# Designing a minibinder for a Roadblock/LC7 domain protein

The target is a Roadblock/LC7 domain-containing protein from Nitrososphaerota.

Target sequence: MNFDELCGKVMNIDSEIRFAGILDKNGQLVSGGYKDGLSSHLLSDESKMSFHYASKAWESRMNLSHRVGKERFSIVEFEKVKQISVPVDAHNILLVSVEPKVEHNKIVTGILSLLNPA

Starting binder: GPIEEFHGMIERLYLRYLEEDPEADPEAVARRVIRLVGPLLEDVPLEEQRAAVEEGYRRLRRVAEEFRRRQ

This is the structural model for those sequences.
């Protein structure tokens, strides 16, 4: 799967998506980013640490996958942003950011359909 | 490597946080910044982590001294 194509399709699921990007296992942003004209609430170095935290939290959750199965998605809602994360393969995770008020179920369903086409 | 990245990042963030709130306690800001960036060191051997954090505090004290002189 081409990650740039995936991020573009994800961005088109809903006009309220602010960010769609792929992180590797080290928290490096390898594809995607903010919608044109938008920027992070975080400073550049804070954003890098935010990605590092996200990849490590994912690794932490995967340590129990032999008992509970593979992670399908996770959602963290802050006062100013809602972040959706979806594993895309063994080494990469998709992060998507929206405003907290945005209904995430449509976005999650859209992402999962893109990753698992029938 | 990760130690150099840690030191560079803490110095940049520390200075920015001091600029945003010059009345903040510099030691409290230093602890916050080191906690925020510390996870970059998680795969570094523990003794090297300790040394990097100790050197980090020394570097941030120098940043604070330079910042104070500019005031």
């Amino acid at each position: 799967m081409n990650f740039d194509e995936l991020c573009g399709k994800v961005m088109n699921i809903d006009s309220e998506i602010r960010f769609a990007g792929i992180l590797d296992k080290n928290g490096q942003l390898v594809s995607g980013g903010y919608k044109d004209g938008l920027s992070s609430h975080l400073l550049s170095d804070e954003s890098k640490m935010s990605f590092h935290y996200a990849s490590k939290a994912w690794e932490s959750r995967m340590n129990l996958s032999h008992r509970v199965g593979k992670e399908r998605f996770s959602i963290v809602e802050f006062e100013k942003v809602k972040q959706i994360s979806v594993p895309v393969d063994a080494h990469n995770i998709l992060l998507v950011s929206v405003e907290p008020k945005v209904e995430h179920n449509k976005i999650v369903t859209g992402i999962l359909s893109l990753l698992n086409p029938a | 490597g990760p130690i150099e990245e840690f030191h560079g990042m803490i110095e940049r963030l520390y200075l920015r946080y001091l600029e945003e709130d010059p009345e903040a306690d510099p030691e409290a800001v230093a602890r916050r910044v080191i906690r925020l960036v510390g996870p970059l060191l998680e795969d570094v051997p523990l003794e090297e982590q300790r040394a990097a954090v100790e050197e980090g505090y020394r570097r941030l004290r120098r940043v604070a001294e330079e910042f104070r002189r500019r005031q």

All structures and binding effects here are computed rather than measured.

## R12K + P39Y + E42Q

Problem: Explain what R12K + P39Y + E42Q does to predicted binding, with the starting binder as the current lead.

Solution: It greatly impairs predicted binding, leaving no reliable pose. In the lead, helix 1's R12 forms a salt bridge with target D45. On helix 2, P39 lies against target M49 and Y53, and E42 pairs with target K56. Neutral glutamine cannot keep that charge pair, but the three effects are inseparable.

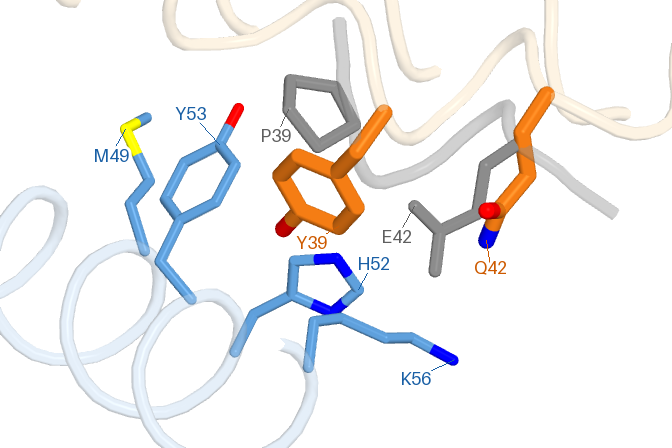
P39Y and E42Q near target M49, H52, Y53 and K56, with old side chains gray, new ones orange and target residues blue. The close-ups each come from a single predicted structure, whose polar contacts are dashed; the description keeps to bonds found in a majority of the models.

## M9I + P39M + L40Y

Problem: Is the M9I + P39M + L40Y variant a stronger predicted binder than the current lead?

Solution: No, far weaker, with no dependable placement. The original residues, M9 on helix 1 and P39 and L40 on helix 2, all touch target M49. Reshaping them together may spoil the fit around this hydrophobic side chain.

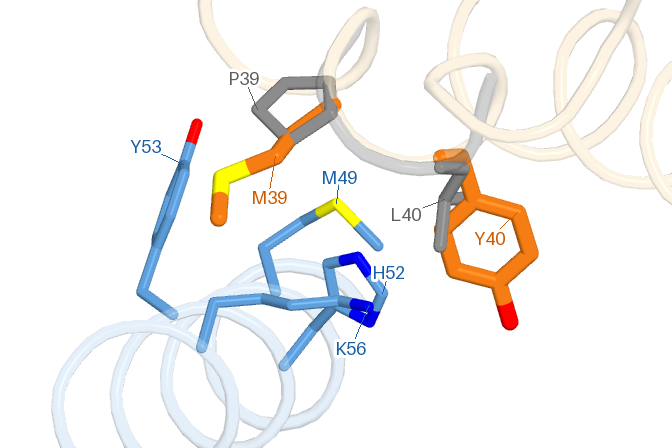
P39M and L40Y near target M49, H52, Y53 and K56.

## R16E + E42A + D43P

Problem: What does R16E + E42A + D43P do to the modelled strength of the complex?

Solution: It weakens it severely, and the pose becomes uncertain. Binder R16, on helix 1, rests against target L43, while E42 and the loop residue D43 pair with target K56. Removing both acids plausibly leaves that lysine without a partner.

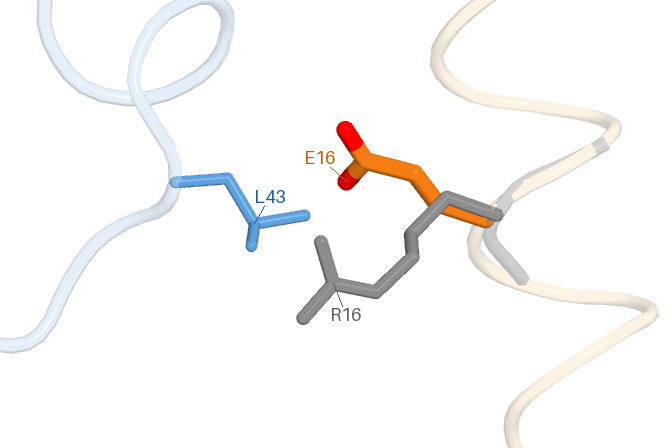
R16E near target L43, with the variant overlaid on the earlier pose.

## M9I

Problem: Explain what M9I alone does to predicted binding.

Solution: It impairs predicted binding. The binder's methionine reaches target D45, K48 and M49, whereas the shorter, branched isoleucine reaches only D45. Binder P39 also loses touch with M49. Thinner packing around M49 probably explains the cost in this background.

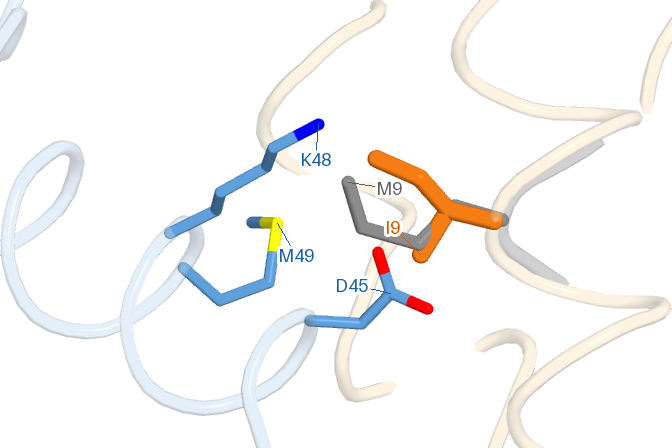
M9I beside target D45, K48 and M49.

## D43T

Problem: Is the D43T variant a stronger predicted binder than the current lead?

Solution: No, about equivalent, so the lead keeps D43. Threonine gives up the loop's salt bridge to target K56 and finds no lasting contact. The bridge seems dispensable, perhaps because binder E42 also serves that lysine.

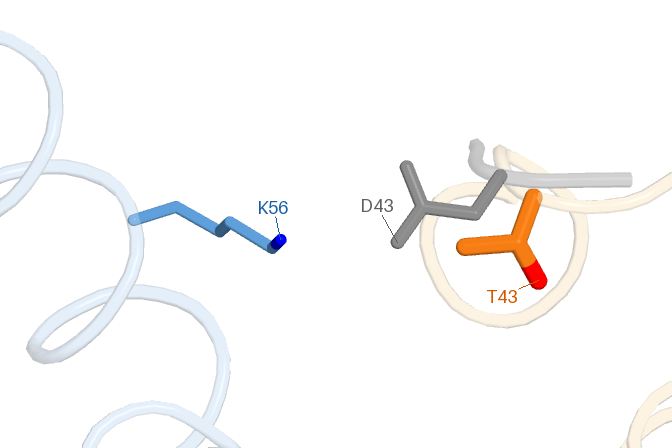
D43T near target K56.

## L13P + L40Y + E42D

Problem: What does L13P + L40Y + E42D do to the modelled strength of the complex?

Solution: It weakens it greatly, and no trustworthy pose emerges. In the lead, L13 lies against target D45, L40 against target M49 and H52, and E42 against target K56. Proline may disrupt helix 1, though the other substitutions could contribute.

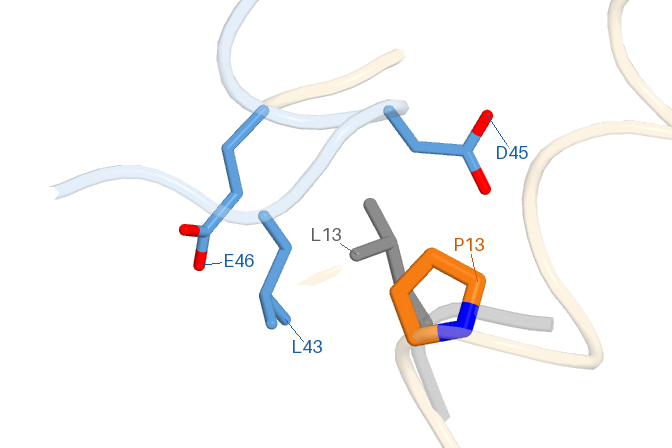
L13P near target L43, D45 and E46, overlaid on the earlier pose.

## L13K

Problem: Explain what L13K does to predicted binding.

Solution: It sharply impairs predicted binding, leaving the docking unresolved. Lysine might seem a natural partner for target D45, which the binder's leucine touches. The result suggests that leucine's compact, nonpolar shape matters more here than an opposite charge.

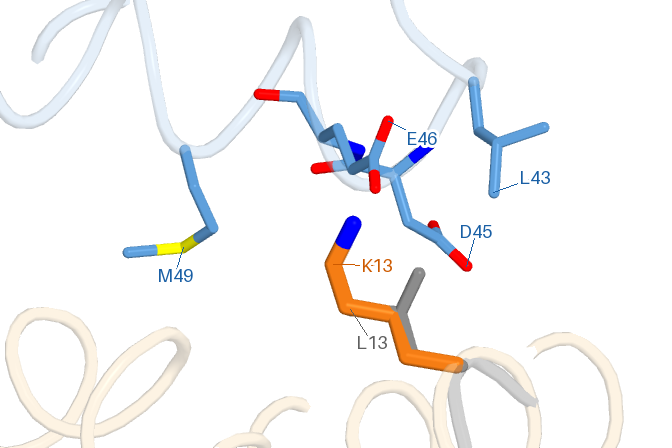
L13K near target L43, D45, E46 and M49, overlaid on the earlier pose.

## Y17E + E20W + L40Y

Problem: Is the Y17E + E20W + L40Y variant a stronger predicted binder than the current lead?

Solution: No, much weaker, without a reliable pose. On helix 1, Y17 touches target L43 and hydrogen-bonds to target E46, while E20 only grazes L43. Glutamate at 17 may repel E46, but the added bulk at binder positions 20 and 40 is also suspect.

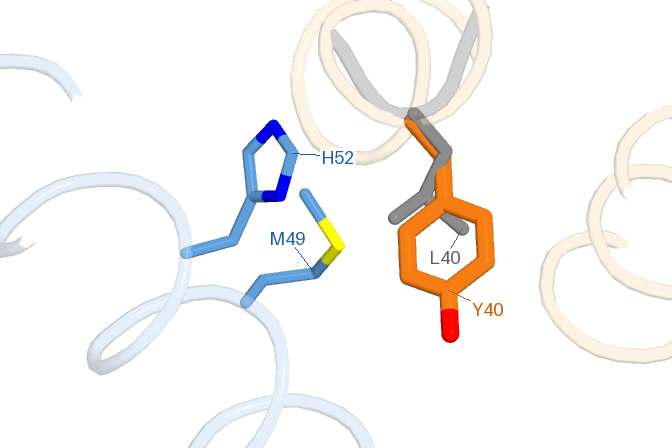
L40Y near target M49 and H52, overlaid on the earlier pose.

## P39L

Problem: What does P39L do to the modelled strength of the complex?

Solution: It strengthens it, and this variant becomes the current lead. Proline touches target M49 and Y53 and makes a backbone hydrogen bond to target H52. Leucine instead nestles against the rings of H52 and Y53, while binder E42 stops packing against target K56 but keeps its salt bridge. Better coverage of the rings, or a more regular helix 2, may outweigh the losses.

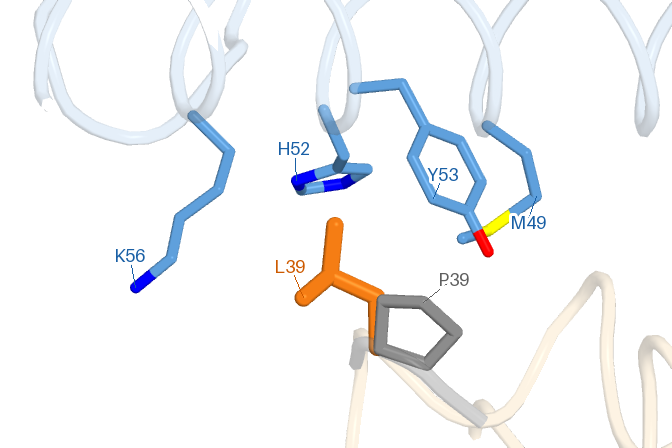
P39L beside target M49, H52, Y53 and K56.

## E54R

Problem: Explain what E54R does to predicted binding.

Solution: It leaves predicted binding essentially unchanged, and the lead keeps E54. Neither side chain at this helix 3 position makes a persistent target contact, which likely explains why reversing the charge matters so little.

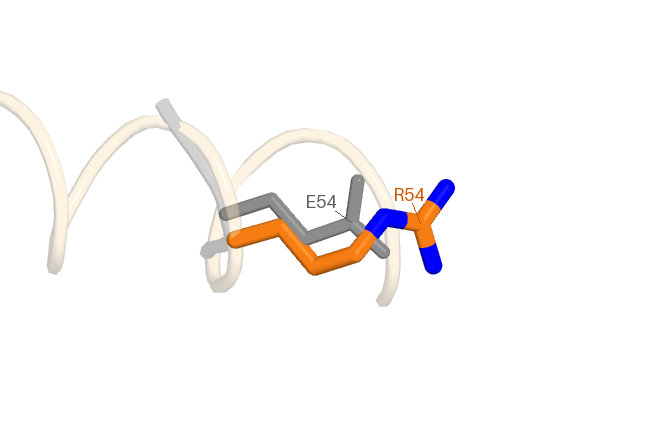
E54R, with no target residue close enough to draw.

## E20P + R35E + L36D

Problem: Is the E20P + R35E + L36D variant a stronger predicted binder than the current lead?

Solution: No, far weaker, and its placement is unreliable. The lead's R35 and L36, on helix 2, make backbone hydrogen bonds to target Y53, and E20 brushes target L43. Aspartate may be poorly suited to the surface around Y53, and proline could distort helix 1.

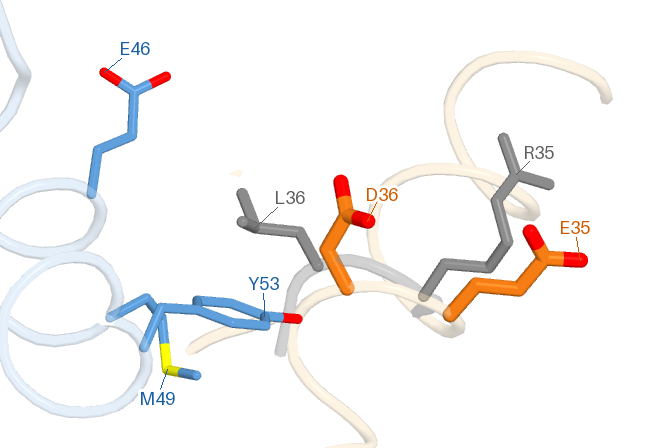
L36D and R35E near target E46, M49 and Y53, overlaid on the earlier pose.

## R12F + L13K + E42K

Problem: What does R12F + L13K + E42K do to the modelled strength of the complex?

Solution: It weakens it drastically, with no credible pose. Phenylalanine cannot replace R12's salt bridge to target D45, and lysine at 42 puts a like charge where the lead pairs with target K56. L13K, already damaging alone, may suffice to explain the result.

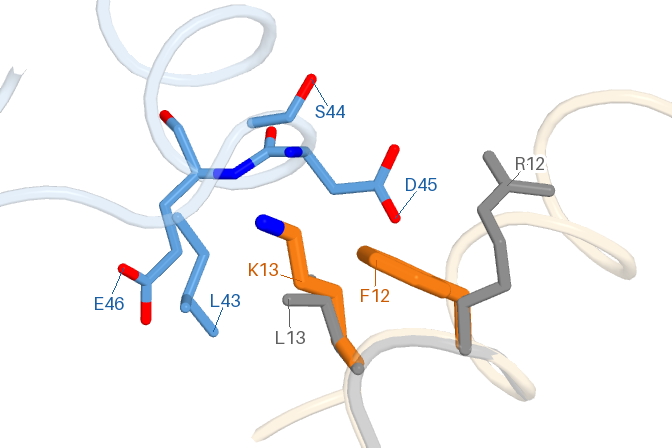
L13K and R12F near target L43, S44, D45 and E46, overlaid on the earlier pose.

## L13Y + V37M + L39M

Problem: Explain what L13Y + V37M + L39M does to predicted binding.

Solution: It greatly impairs predicted binding, and the pose is again uncertain. In the lead, L13 meets target D45, V37 on helix 2 meets target M49, and L39 meets target H52 and Y53. Larger or longer side chains may crowd these sites.

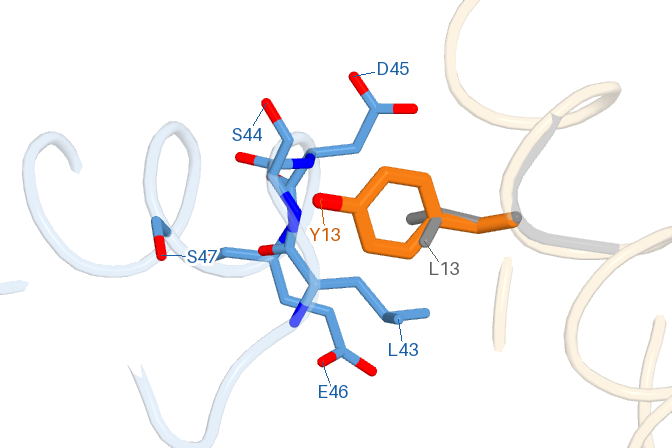
L13Y near target L43, D45 and E46, overlaid on the earlier pose.

## M9I + L36F + E42D

Problem: Is the M9I + L36F + E42D variant a stronger predicted binder than the current lead?

Solution: Yes, stronger, and all three substitutions carry forward. The lead's L36 offers only a backbone hydrogen bond to target Y53. Phenylalanine keeps it and adds packing against target M49 and Y53. D42 preserves the salt bridge to target K56, while I9 again touches only target D45. The ring may compensate for the M49 contact lost at position 9, but no variant isolates its contribution.

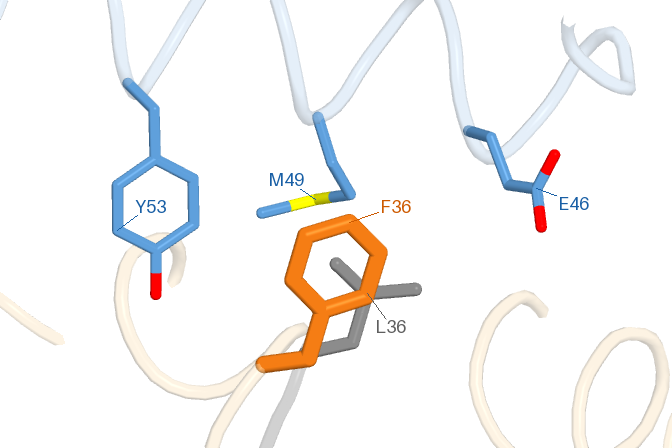
L36F beside target E46, M49 and Y53.

## I9M + Y17F + L40Y

Problem: What does I9M + Y17F + L40Y do to the modelled strength of the complex?

Solution: It weakens it greatly, despite added contacts. Binder M9 regains target K48 and M49, Y40 adds K48 to leucine's contacts with M49 and H52, and binder E5 gains a salt bridge to K48. However, F17 lacks the hydroxyl that bonds to target E46 and hardly reaches it. That loss or tyrosine's bulk at 40 may be responsible.

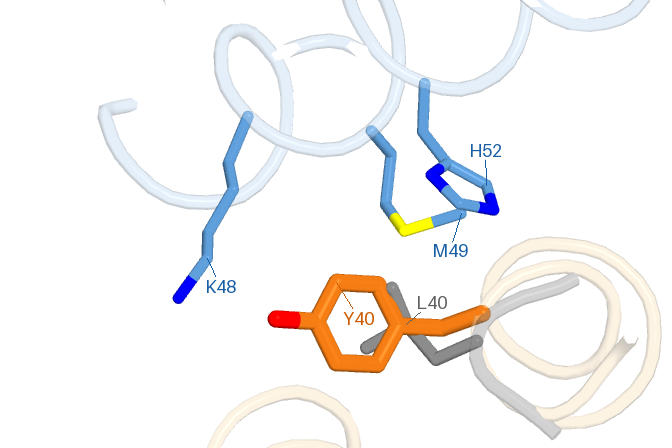
L40Y beside target K48, M49 and H52.

## F36K

Problem: Explain what F36K does to predicted binding.

Solution: It severely impairs predicted binding, leaving no dependable pose. A flexible, charged side chain replaces the ring lying against target M49 and Y53, suggesting that this patch needs a nonpolar partner.

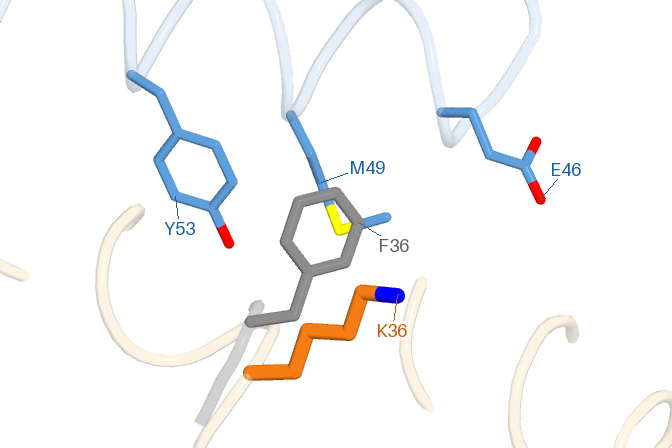
F36K near target E46, M49 and Y53.

## L39F

Problem: Is the L39F variant a stronger predicted binder than the current lead?

Solution: No, far weaker. In this lead, L39 touches target H52, Y53 and K56. Phenylalanine trades K56 for target M49, and binder D42 loses its salt bridge to K56, although binder E5 gains one to target K48. The rigid ring may shift the binder away from K56.

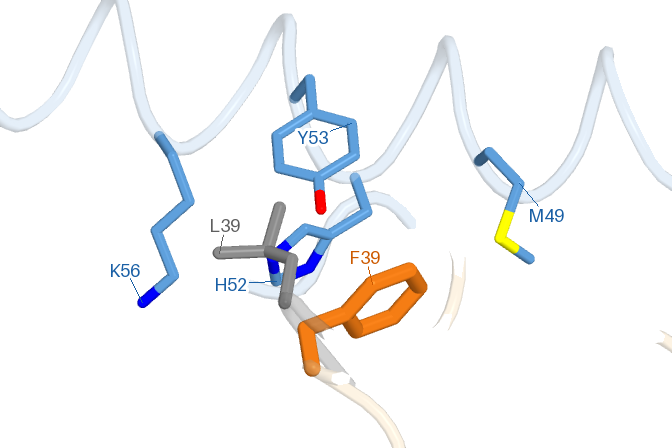
L39F beside target M49, H52, Y53 and K56.

## The resulting design

The overall best design carries M9I + L36F + P39L + E42D. It is predicted to bind far better than the start, with a confidently modelled interface.

Final binder: GPIEEFHGIIERLYLRYLEEDPEADPEAVARRVIRFVGLLLDDVPLEEQRAAVEEGYRRLRRVAEEFRRRQ

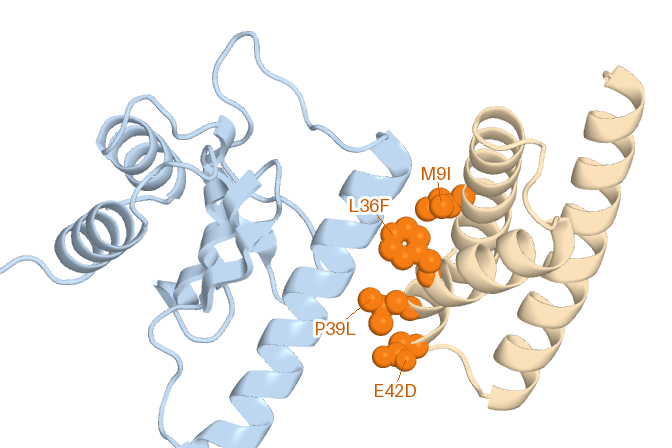
The final complex, with the target pale blue, the binder pale orange and the substituted side chains as orange spheres.

## What this target wants

The predictions favor nonpolar side chains from binder helix 2 over target M49, H52 and Y53: phenylalanine at 36, valine at 37, and leucine at 39 and 40. They also favor an acid at 42 facing target K56, while the acid at 43 appears optional and position 54 tolerates either charge.

On helix 1, the favored design places I9, L13 and the salt-bridging R12 against target D45, R16 against target L43, and Y17's hydroxyl at target E46. Isoleucine at 9 depends on context, since alone it lowers predicted binding.

The clearest things to avoid are lysine at binder position 13 or 36 and phenylalanine at 39. Tyrosine at 40 accompanies a large predicted loss whenever it appears, though it is never tested alone.